# Reading the interface between a nanobody and a calcium binding protein

The starting design was a nanobody (VHH) modelled against a calcium binding protein from Streptomycetaceae, with all three of its CDR loops resting on a largely helical, acidic surface.

Target sequence: MRALGRAELEALIAEATVDAYGEDEELTGLFTMIEESLAVPFGTTVLGVEVIVRGVDLAQDGRIVALCSRGTARQRIGILELPMPTPAPDGVEWIEAYRHWSR

Starting design: EVQLVESGGGLVQAGGSLRLSCAASGFKDFPRLMGWYRQAPGKQRVVVASISSSGYAIYPDSVKGRFTISRDNAKNTVYLQMNSLKPEDTAVYYCAKIRYRGGREDDHWGQGTQVTVSS

Predicted starting complex, target first:
Amino acid sequence: MRALGRAELEALIAEATVDAYGEDEELTGLFTMIEESLAVPFGTTVLGVEVIVRGVDLAQDGRIVALCSRGTARQRIGILELPMPTPAPDGVEWIEAYRHWSR
Amino acid sequence: EVQLVESGGGLVQAGGSLRLSCAASGFKDFPRLMGWYRQAPGKQRVVVASISSSGYAIYPDSVKGRFTISRDNAKNTVYLQMNSLKPEDTAVYYCAKIRYRGGREDDHWGQGTQVTVSS
């Protein structure tokens, strides 16, 4: 997927945060767009290890995290730290909106 | 067939407390972001608490410090502890999956539970 421009990312953020007041509600709006739109499960490689992303959550520190597994092992990885596979899953534009919003 | 059953509402004097419960069933996976809306007569539904599966809770300023949300993921249940209640808190309270992107017609709603705070 090509990199989205600033105007495209700001339009996505505006859509995700239409009724949000303040940063906490804006984060929640972006989270819900990722949760609804990101096509899971998908595989990716983190530091040479293949993992399956099964979903997303809001961690207690306010970060959006990917719910990753490898066999019976489970790990939460910040969604902004997660490498995307090629081709990227549907919905990755909302991760990029979140990245832009979080700067 | 998603079902949401709210309970614990009632009539209480200002300054009092109530604890609301929400039993959810029929979800394939219990939503990651659950919470409580309220709707006063003639007003739109607004969020008054949200909580993630990990326990990240968010409150608007109008209830912060007075309301506490919690959830039990094993029981698909969400709770709202409401303290220091004010007449302005009078509303029907609904639990639901939380959204700030405006209402979607595919959301599931229960009957709600009435909270009435007398002065």

The structures and every effect on binding described here were computed predictions, not measurements. Residues are numbered sequentially along each chain, rather than by an antibody scheme.

In the binder's CDR1, R32 lay against target F31 and E35, and L33 against target T28 and F31. In CDR2, S52, S53 and S54 formed hydrogen bonds around target D57 and L58, while Y56 and I58 reached target D24. In CDR3, K97, R99, R101 and R104 formed salt bridges to target glutamates, and Y100 rested against target A20, E25 and T28. Each variant was made from the running best, initially this design, and compared with it.

## S54I and Y100L

Together, S54I in CDR2 and Y100L in CDR3 were predicted to be severely damaging. Binder S54 had hydrogen-bonded to target D57 and R76, which an isoleucine side chain cannot do, and Y100 had offered a broad ring that leucine lacks. The variant could not be placed reliably on the target, so its contacts were unknown, and neither mutation could be blamed alone. The starting design remained the running best.

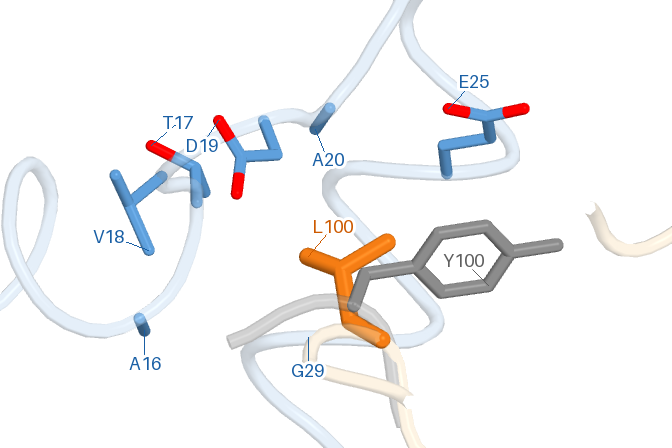
Y100L is shown near target A20, E25 and G29, with the old side chain in gray, the new one in orange and target residues in blue. Only one of the repeated predictions is pictured each time, with dashes for its possible hydrogen bonds; the text follows the consensus of the predictions, so the two can differ.

## R32K

The CDR1 mutation R32K was predicted to be advantageous and was carried forward. Lysine kept the positive charge and lay against target F31 and E35, as arginine had. Nearby, binder S53 exchanged a backbone hydrogen bond to target D57 for a side-chain one, and S54 lost its backbone bond to that residue. These small shifts did not clearly explain the gain.

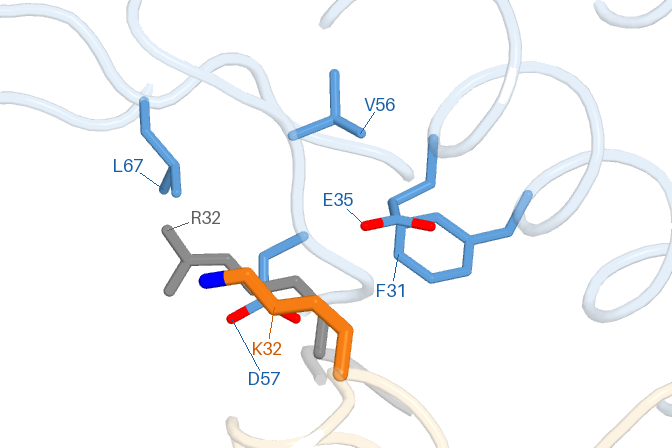
R32K is shown with target F31, E35 and D57.

## R101S

In CDR3, R101S was advantageous in the prediction and joined the running best. Arginine had formed a salt bridge with target E15 and touched target M33, whereas serine sat against target A16. Binder I58 also gained contact with target E25, and Y100 with target G29. A smaller residue may have let the loop settle better, outweighing the lost charge pair.

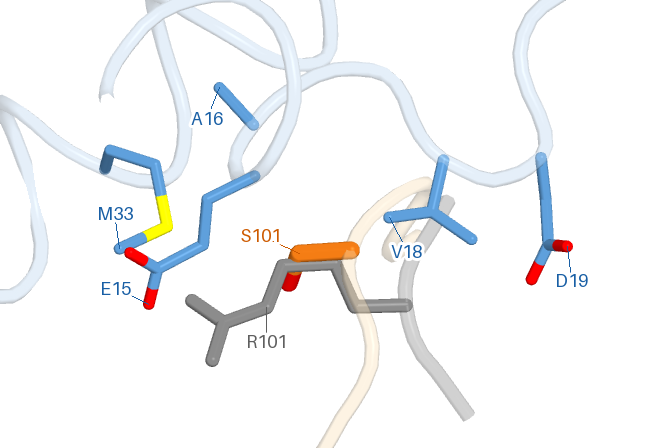
R101S is shown beside target E15, A16 and M33.

## Y100M

The prediction for Y100M in CDR3 was strongly damaging, and the variant was set aside. In the running best, the tyrosine touched target D19, A20, E25, T28 and G29, and its backbone hydrogen-bonded to that of target V18 and D19. Methionine kept only the G29 contact, and binder K97 lost its salt bridge to target E36. A flexible chain probably could not brace the loop as a flat ring did.

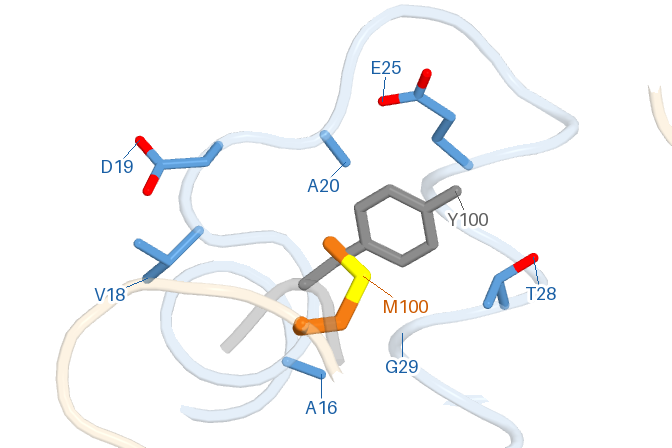
Y100M is shown among target V18, D19, A20, E25, T28 and G29.

## L33F

L33F, in CDR1, was predicted to be highly damaging, so leucine stayed. It had fitted against target T28 and F31, but the phenylalanine variant gave no dependable model of the complex. The larger, stiffer ring may have crowded the target helix, although there were no new contacts to confirm this.

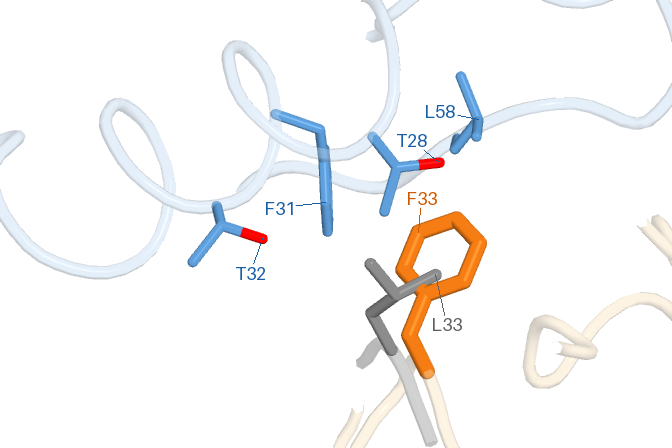
L33F is shown with target T28, F31, T32 and L58.

## A57I and G102R

Combining A57I in CDR2 with G102R in CDR3 was predicted to be advantageous, and both were kept. Binder position 57 made no consistent target contact before or after. G102 had grazed target E15 and V18, and arginine only brushed E15. Elsewhere, binder Y56 gained contact with target T28, while some contacts disappeared, including the Y100 backbone bond to target D19. Extra positive charge might have suited the acidic surface, but the contacts neither explained the gain nor singled out either mutation.

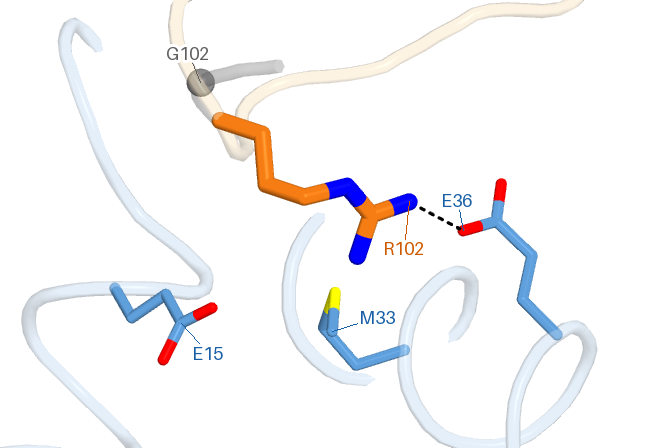
G102R is shown with target E15, M33 and E36.

## Y56F

The CDR2 mutation Y56F was predicted to be tolerated, with no clear change, and the running best kept tyrosine. Removing the hydroxyl cost a hydrogen bond to target D24, but the ring still lay among target L27, T28, L58, Q60 and G62. This suggested that the ring mattered more than the bond.

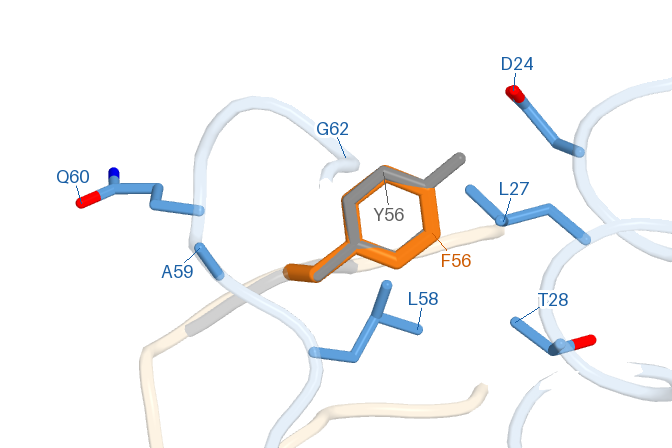
Y56F is shown amid target D24, L27, T28, L58, Q60 and G62.

## Y100F

Y100F in CDR3 came out as advantageous in the prediction and became part of the running best. Tyrosine had touched target T17, A20, E25 and G29, with a backbone bond to target V18. Phenylalanine kept that bond, restored the one to target D19, and lay against target D19, A20, E25 and T28. Binder I58 also regained target E25. Without its hydroxyl, the ring may have seated in a way that aligned the two backbones better.

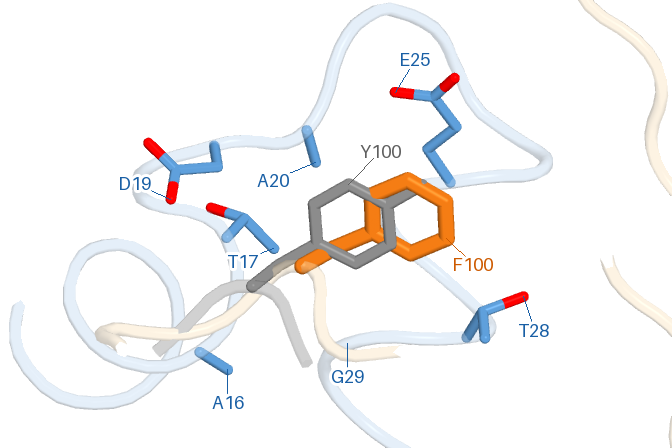
Y100F is shown among target T17, D19, A20, E25, T28 and G29.

## S54R

A damaging effect was predicted for S54R in CDR2, and it was not kept. Serine had hydrogen-bonded to target D57 and R76. Arginine still touched them but lost those bonds and brought its positive charge close to that of target R76. Binder K32 gained a salt bridge to target D57, while K97 lost one to target E35. Local repulsion probably contributed, even on a target that was acidic overall.

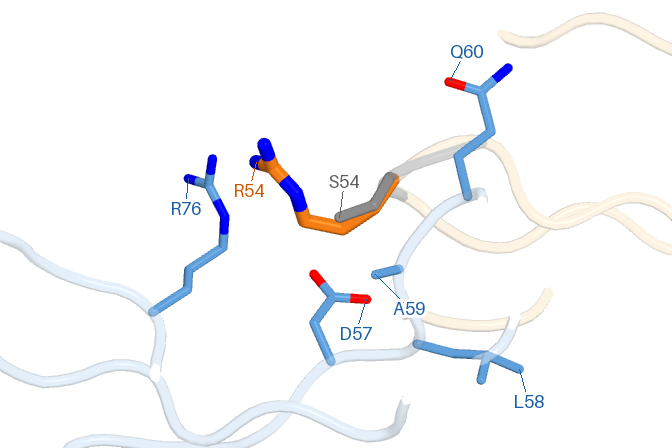
S54R is shown beside target D57, A59 and R76.

## Y56V

Y56V in CDR2 was predicted to be very damaging, leaving the running best unchanged. Valine reached target L58 and Q60 but lost tyrosine's contacts with target D24, L27 and G62. Binder S52 also let go of target L58, and S53 lost its hydrogen bond to target D57. Since phenylalanine had been tolerated, a large ring seemed to support this whole stretch of CDR2.

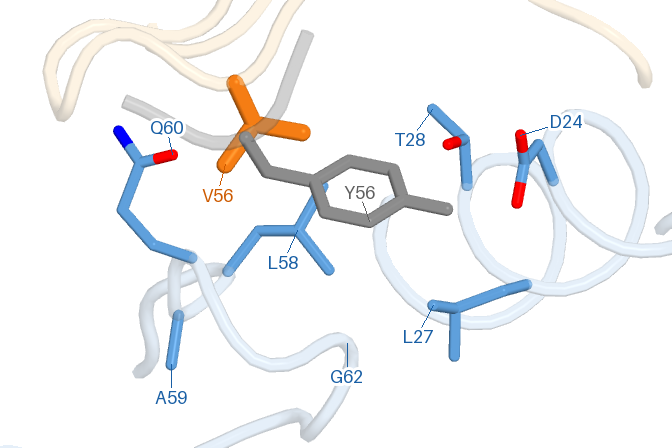
Y56V is shown with target D24, L27, L58, Q60 and G62.

## F100K

Back in CDR3, F100K was severely damaging by prediction and was dropped. Lysine hydrogen-bonded to the backbone of target V18 and touched target G29, but gave up the backbone pairing and the ring's contacts with target D19, A20, E25 and T28. It formed no salt bridge despite the nearby acids, suggesting that shape counted for more than charge here.

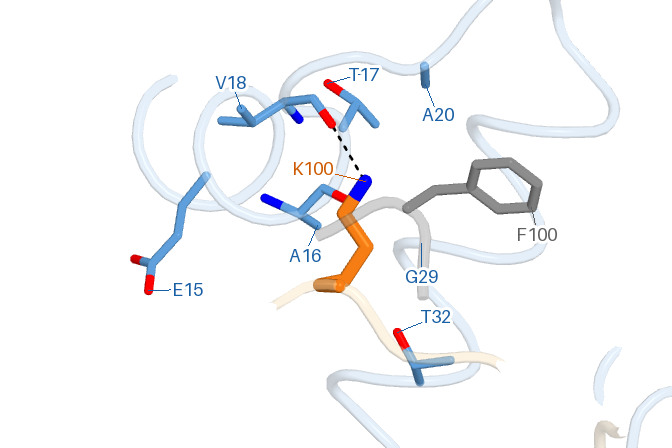
F100K is shown near target V18, A20 and G29.

## F100I

At the same position, F100I was predicted to be strongly damaging, and phenylalanine remained. Isoleucine touched only target A20 and T28, and the backbone bonds to target V18 and D19 disappeared. As with methionine, hydrophobicity alone appeared to be a poor substitute for an aromatic ring.

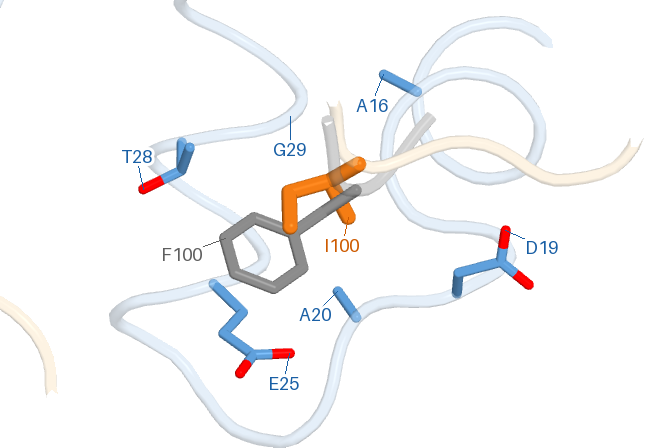
F100I is shown with target D19, A20, E25 and T28.

## S53H

S53H in CDR2 was tolerated, leaving predicted binding about the same, and was not carried forward. Histidine preserved serine's hydrogen bond to target D57 and also leaned against that residue, while binder K32 gained contact with target E35. The position seemed to have room for a larger side chain that could still make the bond.

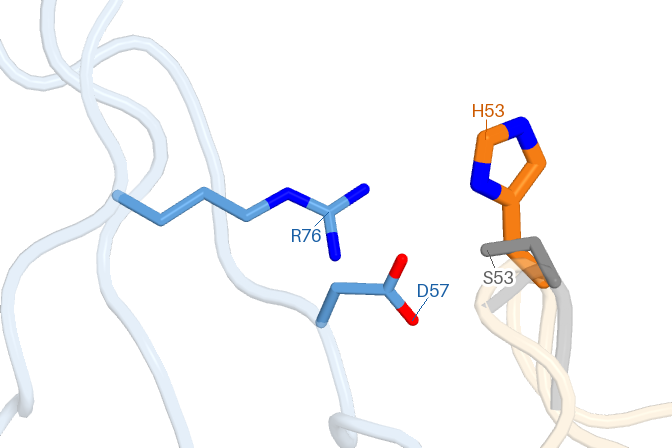
S53H is shown beside target D57 and R76.

## S101G

The CDR3 mutation S101G was predicted to be damaging, so serine was retained. The contact with target A16 vanished, and glycine bonded to the backbone of target V18, while binder F100 lost its backbone bonds to target V18 and D19. Serine had improved on arginine, but removing the side chain altogether may have loosened the loop and shifted its pairing.

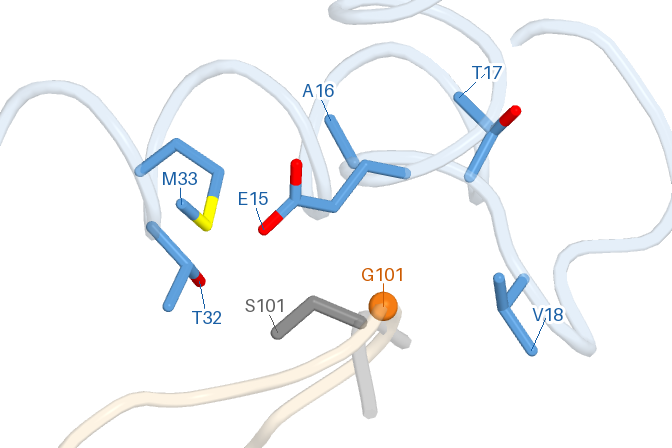
S101G is shown near target A16, T17 and V18.

## S53G

For S53G in CDR2, the predicted effect was damaging, and the running best stood. A backbone hydrogen bond to target D57 replaced the side-chain one. Binder K32 gained contacts, but K97 lost its salt bridge to target E35, and F100 its backbone bond to target V18. Taken with S53H, this pointed to a preference for a hydrogen-bonding side chain, although glycine's flexibility could also have contributed.

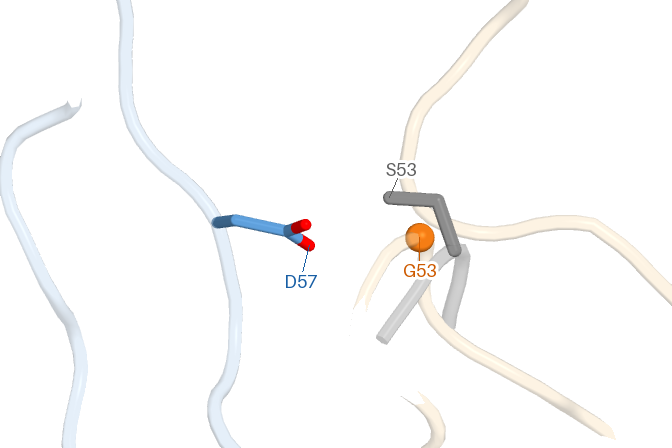
S53G is shown with target D57.

## R102K

R102K in CDR3 was predicted to be tolerated and essentially neutral, so arginine stayed. Where arginine had only skimmed target E15 and V18, lysine rested against E15 and formed a backbone bond with it. Binder S101 also reached target G29 and M33. The added contacts brought no predicted benefit, and either basic residue appeared to serve.

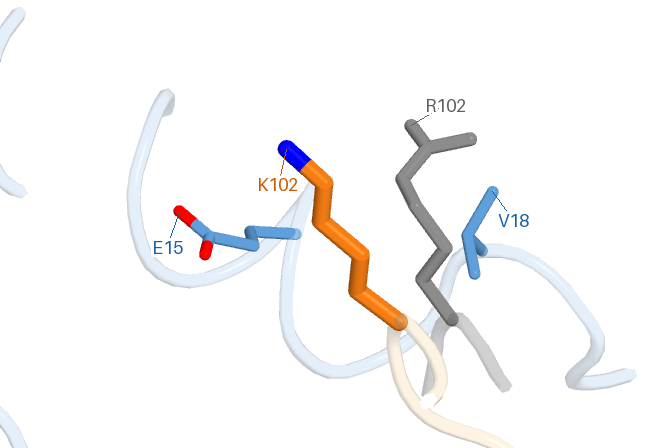
R102K is shown near target E15 and V18.

## R104K

Predicted binding was about unchanged by R104K in CDR3, which was tolerated but not adopted. The salt bridge to target E36 dwindled to a glancing contact, while binder S101 gained contact with target M33, and R102 with target E15. Those gains may have compensated, or binder K97 and R99 may already have satisfied target E36.

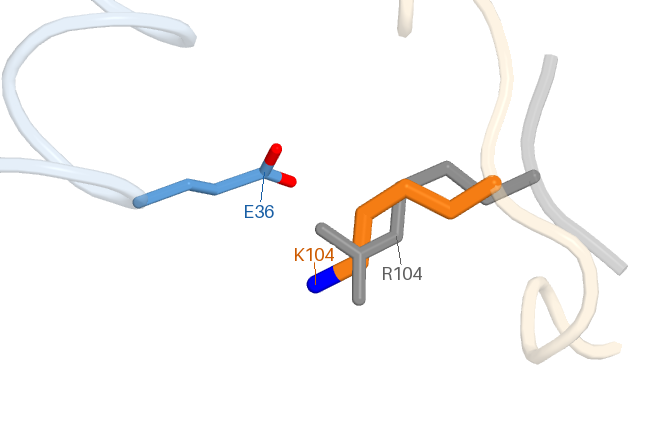
R104K is shown with target E36.

## The final design

The overall best carried R32K, A57I, Y100F, R101S and G102R. Its interface was modelled with confidence, and it was predicted to bind far better than the starting design.

Final design: EVQLVESGGGLVQAGGSLRLSCAASGFKDFPKLMGWYRQAPGKQRVVVASISSSGYIIYPDSVKGRFTISRDNAKNTVYLQMNSLKPEDTAVYYCAKIRFSRGREDDHWGQGTQVTVSS

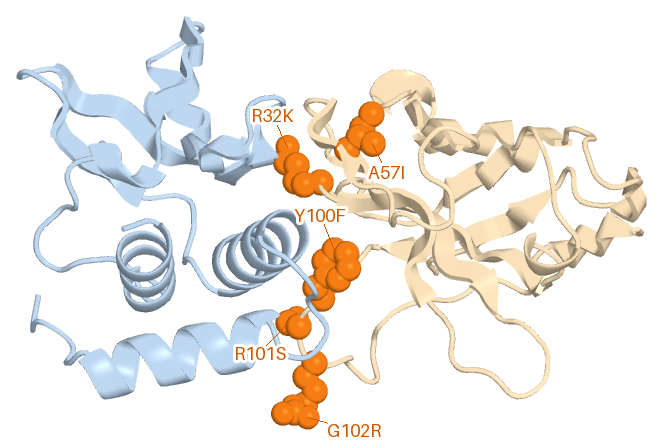
The whole final complex is shown with the target in pale blue, the binder in pale orange and the side chains that differ from the start as orange spheres.

## What this target wants from a binder

The predictions favored an interface built around aromatic rings at binder positions 56 and 100. Position 100 did best with phenylalanine, lying against target A20, E25 and T28 while its backbone paired with target V18 and D19. Position 56 accepted tyrosine or phenylalanine beside target L27 and L58.

Around these rings, the predictions favored lysine at binder position 32 and leucine at 33 against the target helix, serine or histidine at 53 for target D57, and serine at 54 for target D57 and R76. Serine also suited binder position 101. Basic residues at 97, 99 and 104 faced the target's E35 and E36 patch, although 97 and 99 were never varied. Isoleucine at binder position 57 and arginine at 102 were favored as a pair, with lysine an equal alternative at 102.

The changes to avoid in the binder, by these predictions, were non-aromatic residues at 56 or 100, phenylalanine at 33, glycine at 53 or 101, and arginine at 54, where its charge met that of target R76.